# A nanobody against a surface-adhesin protein E-like domain

An arginine on one of the target's strands stood out in this site, hydrogen-bonded to the backbone of the starting nanobody's CDR3 loop. The target was a surface-adhesin protein E-like domain-containing protein from Pseudomonadota, possibly a single domain of it. All structures and effects on binding described here are a prediction model's presumably sensible guesses, and none was measured.

Target sequence: MNKLITVILGLLLSSACYASGNWVKIMENEDAVLFLDKDSITQTQVEHVKRAELIFNNKKNAYSTVTVYEINCKSKQDHRVKISDYEKADAQGKLLGSQVINEPLEPADQRAVDLICH

Starting nanobody: QVQLQESGGGLVQAGDSLRLSCTTSGSTPYIPYKGWFRQAPGEEREFGASINRWGYSAYADSVKGRFTISRDNAKNTVYLQMNSLKAEDTAVYYCAAVALDPGSVFEFTYYWGQGTQVTVSS

Computed backbone of the complex, before any changes:
Amino acid sequence: MNKLITVILGLLLSSACYASGNWVKIMENEDAVLFLDKDSITQTQVEHVKRAELIFNNKKNAYSTVTVYEINCKSKQDHRVKISDYEKADAQGKLLGSQVINEPLEPADQRAVDLICH
Amino acid sequence: QVQLQESGGGLVQAGDSLRLSCTTSGSTPYIPYKGWFRQAPGEEREFGASINRWGYSAYADSVKGRFTISRDNAKNTVYLQMNSLKAEDTAVYYCAAVALDPGSVFEFTYYWGQGTQVTVSS
């Protein structure tokens, strides 16, 4: 009597992936950490310009800040275009508010070019 | 280019209250968090309280219920109301701001005040 018990359990990993995301740690100190969300990287309507999200967590409290970031992969200049604050770490909980910002373009960090412009 | 100026420190007795102020000057496009850290003699600097630009606050367990952080955006000032002070609250209190500077999208910067001494005698 053979039983067909080798049936799937792949669902448990998907929740962990969504919670942590495909995030790369960019900078960390004792009090805070900054991540790039690699799954947020998209091509914009402007040639050579890509968009991504960075997540800032304060380790000492439950707030997070998400910035929308744009990089021109040809000129290698970038800036933030939007900032949003969340009630909990990891961009979780209620959106507390957001602000479109108009930062000047600046030379991009080489890490940003390497992570985003390929 | 962010400058922080603390005031309001001093010598008080256990059970007393004290209010610290921190005024931010200079230019920066965005400061998501401001807060208070403290350092007792011979100890590492520790988190006390923080407030984001929407007025949401967080506290270390050691001060929760006794300390209240608040802000006045018109004055670029954050306050720390410290009630029921204890001898173990004796420390230099530092104002801090986290800035997302335009030239450093892949970075964040902490700016620190010079500190103000709070001494609580028994």

Numbering runs sequentially along each chain, with no antibody scheme. Beside that arginine, Arg80, binder Phe106 sat in a pocket between the target's strands and a helix, while binder Phe108 lay on the strands around Met27 and Leu34. CDR1 and CDR2 met the target near Phe56, Tyr63 and Asp85. A script chose the mutations, and each variant was built on and compared with the incumbent, the best design up to that point.

## CDR2 and the aromatic contacts of CDR1 and CDR3

The first variant put glutamate in place of the binder's Arg53, arginine in place of Tyr56 and alanine in place of Leu100. It was computed to be strongly unfavorable, and no reliable pose emerged. Arg53 had only grazed target Asp85 and Gln99, Tyr56 had rested on target Leu96, and the Leu100 backbone had bonded to target Arg80. Placing an acid near Asp85 may have caused repulsion, but the three effects could not be separated.

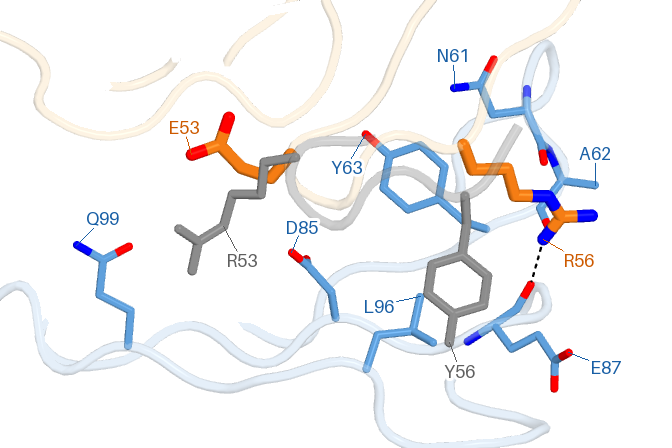
Arginine in place of binder Tyr56 and glutamate in place of Arg53 near target Tyr63, Asp85, Glu87, Leu96 and Gln99, with old side chains gray, new ones orange and target residues blue. The close-ups each come from a single predicted structure, whose polar contacts are dashed; the discussion ignores those that don't recur across predictions.

With tyrosine in place of Phe106 in CDR3, the modelled interface deteriorated. Phenylalanine had packed against target Ile26, Leu54, Tyr69, Asp109, Arg111 and Ala112, with a backbone hydrogen bond to Arg111. Tyrosine lost that bond and the contacts with Tyr69 and Asp109, and binder Ser104 let go of target Arg80. A new bond from binder Tyr110 to target Asn58 did not compensate. The largely nonpolar pocket probably had little use for a hydroxyl.

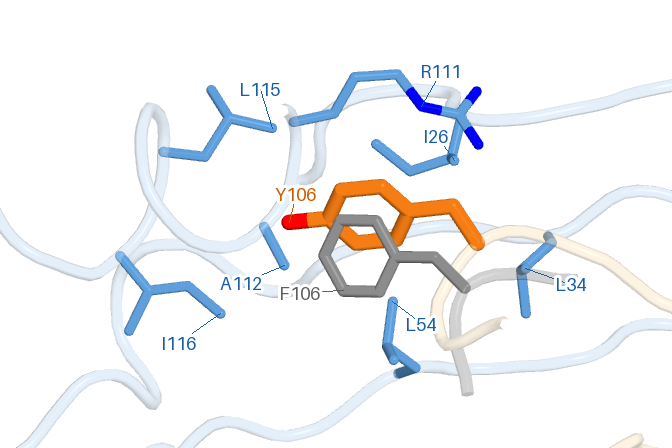
Tyrosine in place of binder Phe106 among target Ile26, Leu54, Arg111 and Ala112.

Phenylalanine in place of Tyr33 in CDR1 was expected to leave affinity about the same, and it was not retained. The ring gave up a hydrogen bond to the backbone of target Tyr63, kept its packing on Phe56 and Tyr63, and added Asn58. Binder Ser50 now bonded to target Tyr63, and binder Tyr56 reached Glu87, which may have offset the missing hydroxyl.

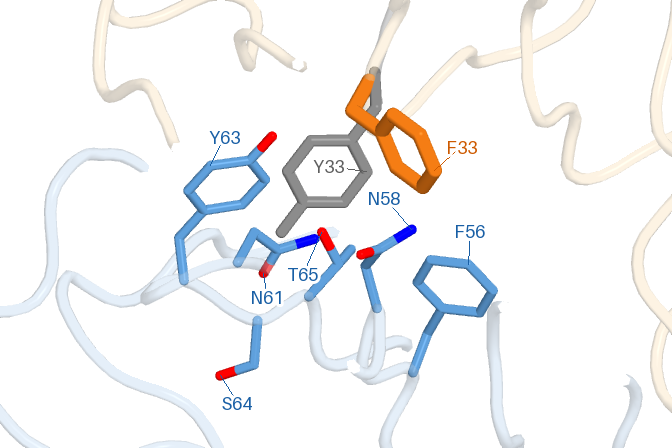
Phenylalanine in place of binder Tyr33 beside target Phe56, Asn58 and Tyr63.

Next came aspartate in place of the binder's Tyr30, histidine in place of Tyr56 and tyrosine in place of Phe108. The modelled interface deteriorated sharply, leaving no trustworthy arrangement of the chains. Tyr30 had packed on target Ile83 and bonded to Asp85, so aspartate would have traded a donor for a like charge. The other mutations altered rings that lay on target Leu96 and on the patch around Met27 and Leu34. Any of them could have contributed.

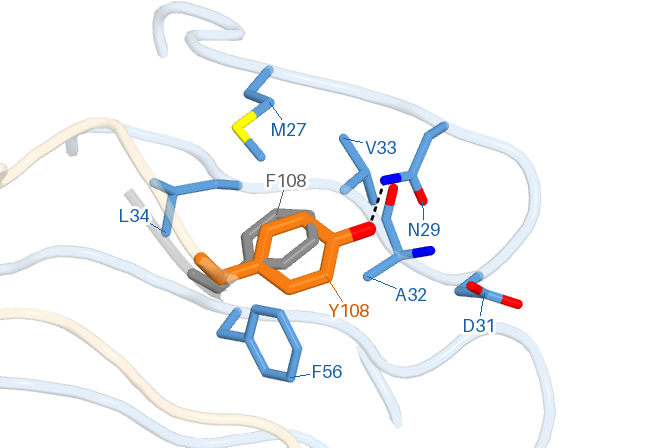
Tyrosine in place of binder Phe108 near target Met27, Asn29, Leu34 and Phe56.

A variant with glycine in place of the binder's Pro29, lysine in place of Asn52 and leucine in place of Tyr56 was expected to reduce affinity. Position 29 had no lasting contact before or after. Lysine packed on target Tyr63, which asparagine had only brushed, and leucine still met Leu96. The losses lay elsewhere, as binder Phe37, Phe47 and Ala58 parted from target Asp31, Lys60 and Asn61, respectively. This suggested a looser fit along that edge, with no single mutation identifiable as the cause.

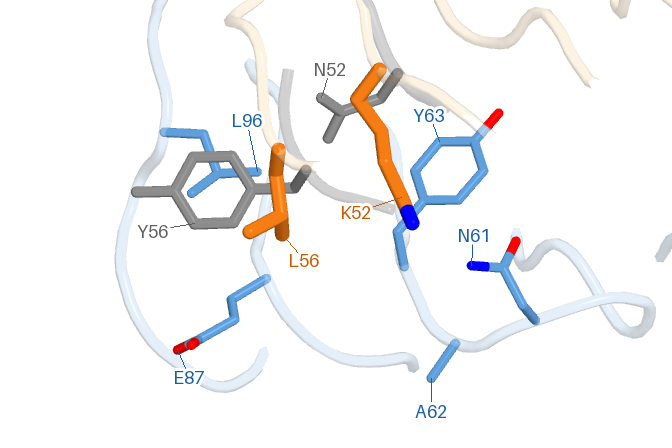
Lysine in place of binder Asn52 and leucine in place of Tyr56 near target Asn61, Tyr63 and Leu96.

Glutamine in place of the binder's Arg53, tryptophan in place of Phe106 and valine in place of Phe108 were together computed to be highly unfavorable. Glutamine gained a hydrogen bond to target Gln99. Tryptophan reached target Leu115 and Ile116 but left Asp109 and Arg111, while valine kept only Phe56 from the broad patch that Phe108 had covered. The binder shifted, and its Trp54 lost a bond to target Asp85. Enlarging one hydrophobic anchor while shrinking the other plausibly unseated CDR3.

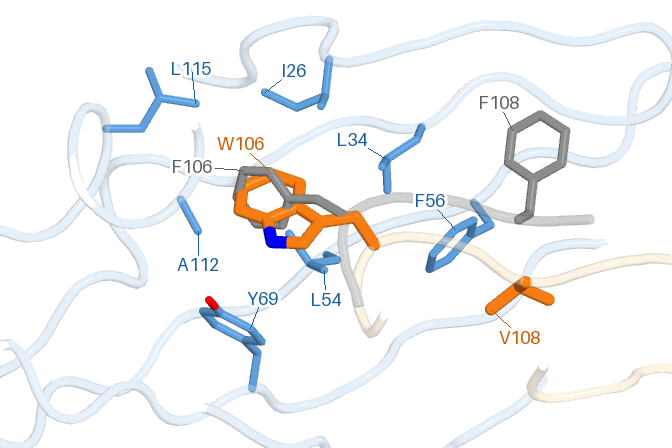
Tryptophan in place of binder Phe106 and valine in place of Phe108 among target Ile26, Leu34, Leu54, Phe56 and Leu115.

On its own, isoleucine in place of the binder's Phe108 was expected to reduce affinity. It preserved packing on target Met27, Ala32, Val33, Leu34 and Phe56 but lost Asn29, and framework Phe37 came away from target Asp31. A flat ring apparently covered this surface better than a shorter, branched side chain.

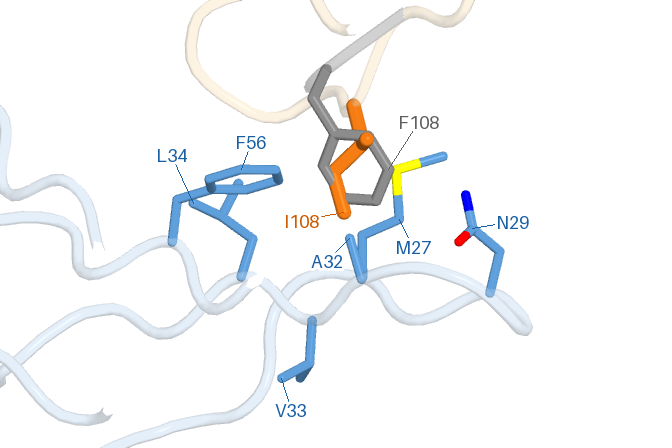
Isoleucine in place of binder Phe108 against target Met27, Asn29, Leu34 and Phe56.

## The Asn61–Tyr63 loop and the middle of CDR3

Glycine in place of Ala58 in CDR2 was computed to be favorable, and this variant became the incumbent. Alanine had packed on target Asn61, whereas glycine scarcely reached it. Some distance away, binder Val105 gained a contact with target Asp78. Removing the methyl group may have let the binder settle differently, though the local contacts did not explain the gain.

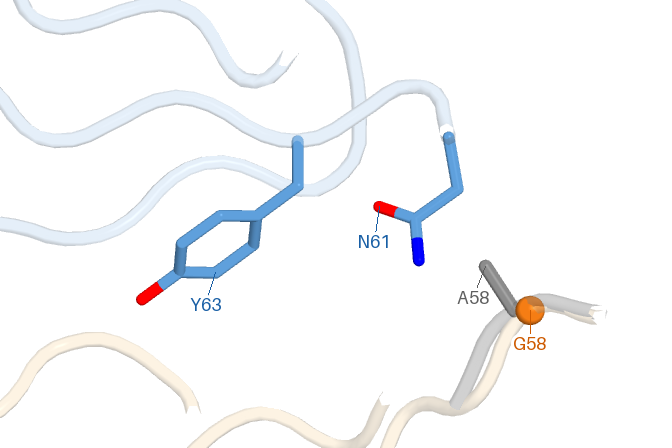
Glycine in place of binder Ala58 near target Asn61 and Tyr63.

Proline in place of the binder's Phe106 was expected to reduce affinity severely, and the model found no dependable pose. In the incumbent, the ring had spanned the pocket from target Ile26 and Leu54 to Ile116, and the backbone had bonded to Arg111. Proline is too small to fill that space and also constrains the backbone, and both properties probably mattered.

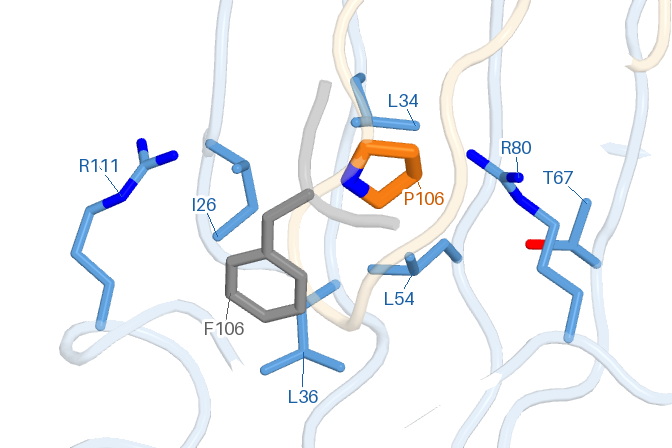
Proline in place of binder Phe106, laid onto the earlier design's pose, near target Ile26, Leu54, Arg80 and Arg111.

The modelled interface deteriorated greatly with alanine in place of Asn52 in CDR2. In the incumbent, asparagine had packed on target Tyr63, but alanine made only glancing contact with Tyr63 and Asp85. Binder Arg53 lost a hydrogen bond to target Gln99, and Val105 lost Asp78. The asparagine may have supported the shape of CDR2 as well as touching the target.

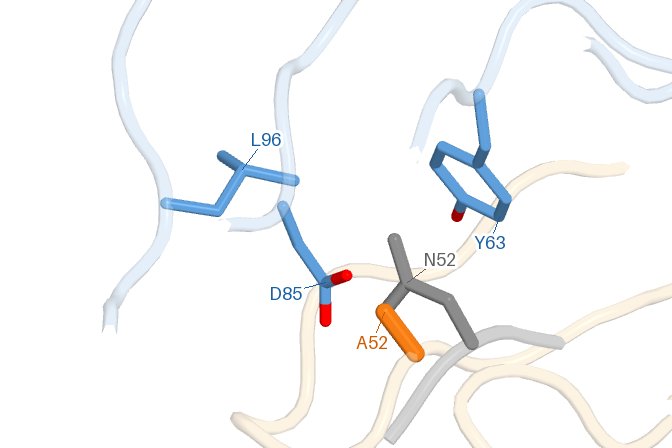
Alanine in place of binder Asn52 near target Tyr63, Asp85 and Leu96.

With phenylalanine in place of the binder's Tyr33, tyrosine in place of Trp54 and lysine in place of Gly103, the modelled interface improved, and all three passed into the new incumbent. Phe33 kept the packing on target Phe56, Asn58 and Tyr63 while losing a hydrogen bond to Asn58. Tyr54 covered target Asp85, Leu96 and Gly97 as tryptophan had, without its bond to Asp85. Lys103 lay loosely by target Glu106 and Pro107, where its charge may have helped.

Elsewhere, binder Ser50 bonded to target Tyr63 and Tyr110 reached Asn29. Binder Leu100 exchanged its backbone bond to target Arg80 for packing, and Phe106 lost its bond to Arg111. Phenylalanine at 33 had been neutral alone in the starting design, and no one mutation could be credited here.

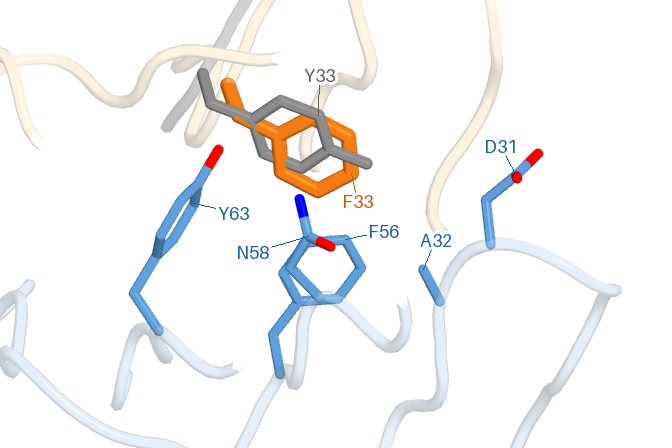
Phenylalanine in place of binder Tyr33 among target Asp31, Phe56, Asn58 and Tyr63.

Leucine in place of Pro102 in CDR3 was computed to be very unfavorable. Proline had only skimmed target Arg80 and Glu106, and leucine skimmed Glu106 alone. Binder Ser50 lost its bond to target Tyr63, and Val105 lost Asp78. So large a penalty at so light a contact suggested that proline held the loop in shape.

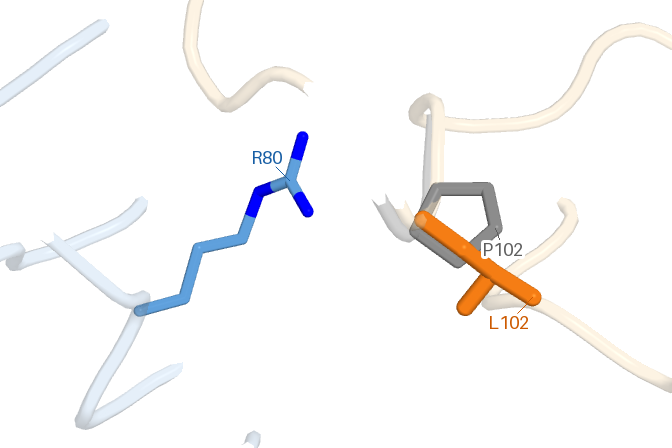
Leucine in place of binder Pro102 near target Arg80.

Aspartate in place of Ile51 in CDR2 was expected to reduce affinity substantially. Neither side chain did more than brush the target, isoleucine at Tyr63 and aspartate at Asn61. Binder Phe33, however, lost target Phe56 and Tyr63, and Ser50 lost its bond to Tyr63, although binder Tyr56 gained a backbone bond to target Asn61. This position usually faces a nanobody's core, where a charge could have disturbed the neighboring loops.

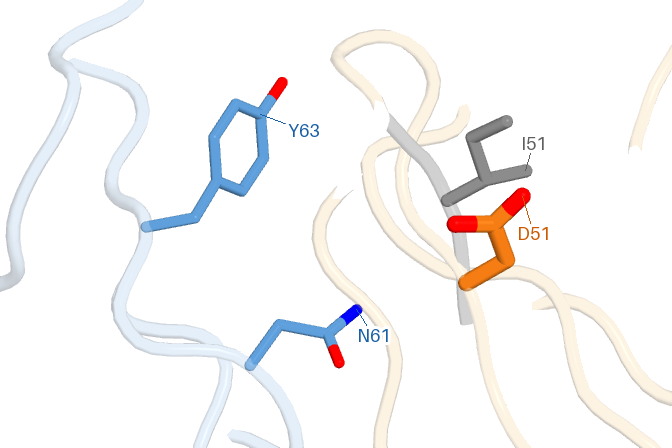
Aspartate in place of binder Ile51 near target Asn61 and Tyr63.

## The helix-side pocket and the surface around target Phe56

When leucine stood in place of the binder's Phe106, the modelled interface deteriorated. Leucine still touched target Ile26, Leu54, Asp109, Arg111 and Ala112 but fell short of Tyr69 and Leu115. Its nonpolar character suited the pocket, so the likely shortcoming was incomplete filling.

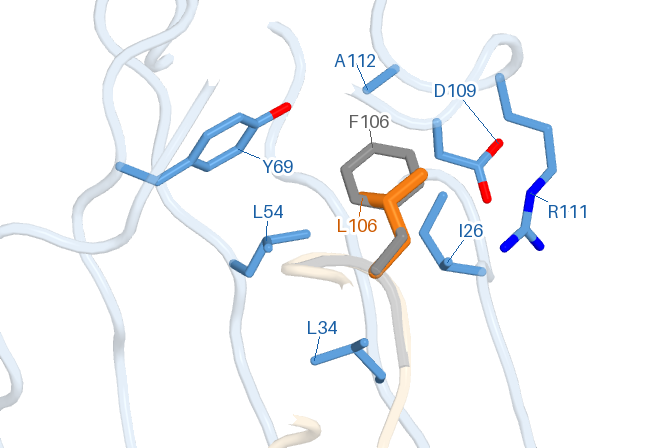
Leucine in place of binder Phe106 among target Ile26, Leu54, Tyr69, Arg111 and Ala112.

Tyrosine in place of Leu100 in CDR3 was computed to be markedly unfavorable. Leucine had packed on target Arg80, and tyrosine added Phe56, Ile83 and a hydrogen bond to Thr67. Meanwhile binder Phe106 lost target Leu115 and Phe108 lost Glu28. The larger ring may have won its own contacts by displacing the loop's anchors.

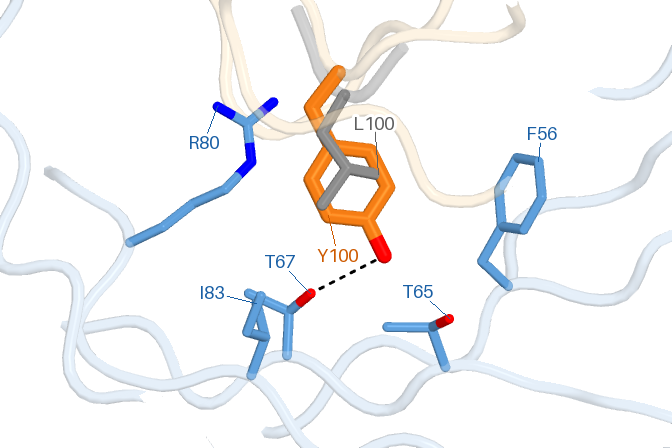
Tyrosine in place of binder Leu100 among target Phe56, Thr67, Arg80 and Ile83.

Arginine in place of the binder's Tyr56, leucine in place of Phe106 and threonine in place of Tyr110 left the modelled interface about as good as before, and the incumbent stayed. Arginine gave up target Leu96 but formed a salt bridge with Glu87. Leucine again missed target Tyr69 and Leu115. Threonine bonded to target Asn29 and Asp31, where tyrosine had packed on both and bonded to Asp31. Since leucine alone had been unfavorable, one or both companions presumably made up the difference.

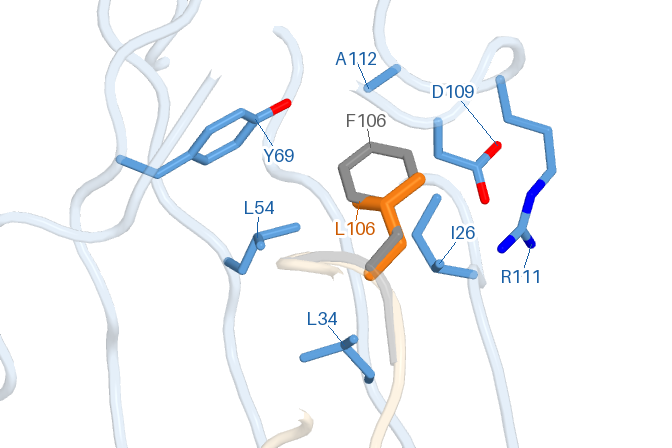
Leucine in place of binder Phe106 near target Ile26, Leu54, Tyr69, Asp109 and Arg111.

Glutamate in place of Pro32 in CDR1 was expected to enhance affinity, and it was carried forward. It kept proline's packing on target Phe56 and added packing and a hydrogen bond at Thr65, despite lying near the like charge of Asp85. Binder Tyr54 bonded to target Asp85 and moved from Gly97 to Tyr63, while binder Tyr56 gained a backbone bond to Asn61. Binder Phe33 and Ser50 lost their hold on target Tyr63. The new polar contacts seemed to outweigh those losses and the repulsion.

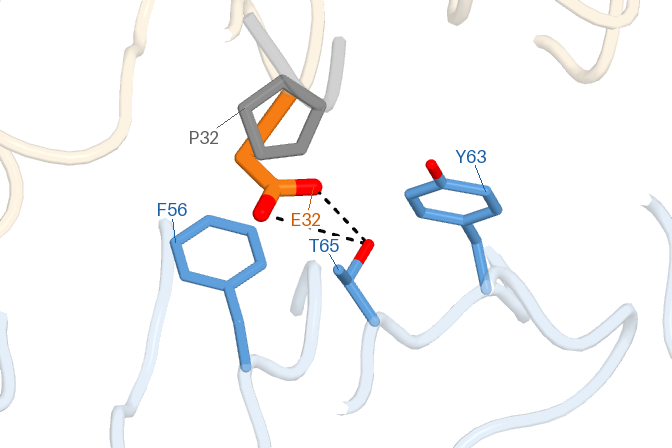
Glutamate in place of binder Pro32 beside target Phe56, Tyr63 and Thr65.

## The complex as a whole

That variant was the best overall, with a confidently predicted interface that was computed to be far more favorable than the starting one. It carried Glu32, Phe33, Tyr54, Gly58 and Lys103.

Final nanobody: QVQLQESGGGLVQAGDSLRLSCTTSGSTPYIEFKGWFRQAPGEEREFGASINRYGYSGYADSVKGRFTISRDNAKNTVYLQMNSLKAEDTAVYYCAAVALDPKSVFEFTYYWGQGTQVTVSS

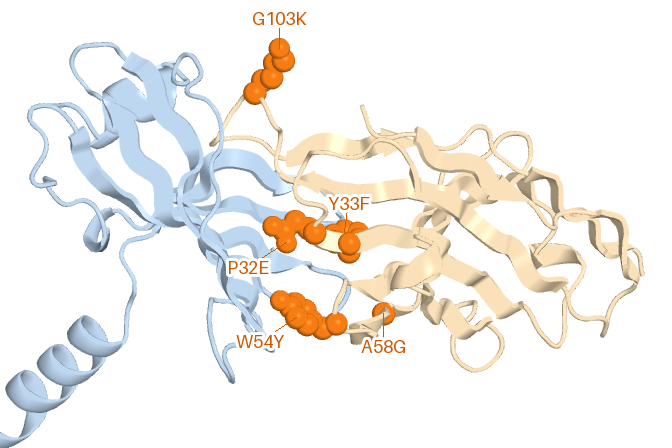
The whole final complex, with the target pale blue, the binder pale orange and the side chains that differ from the start as orange spheres.

The predictions favored phenylalanine at binder position 106, in the pocket by target Ile26, Leu54 and Tyr69, and again at 108, across target Met27, Leu34 and Phe56. Between and before these anchors, binder Val105 and Leu100 packed on target Arg80, which also bonded to the backbone at Asp101 and Ser104.

In CDR1 and CDR2, the favored design had a hydrogen-bonding glutamate at 32 for target Thr65, an aromatic ring at 33 on target Phe56, tyrosines at 30 and 54 for target Asp85, and glycine at 58. Arginine at 56 and threonine at 110 appeared tolerable, though only in combination.

The predictions argued against changing the size or polarity of Phe106, shrinking Phe108 or putting a bulky ring at 100. They also favored keeping binder Ile51, Asn52 and Pro102, whose modest target contacts probably understated their role in shaping the loops.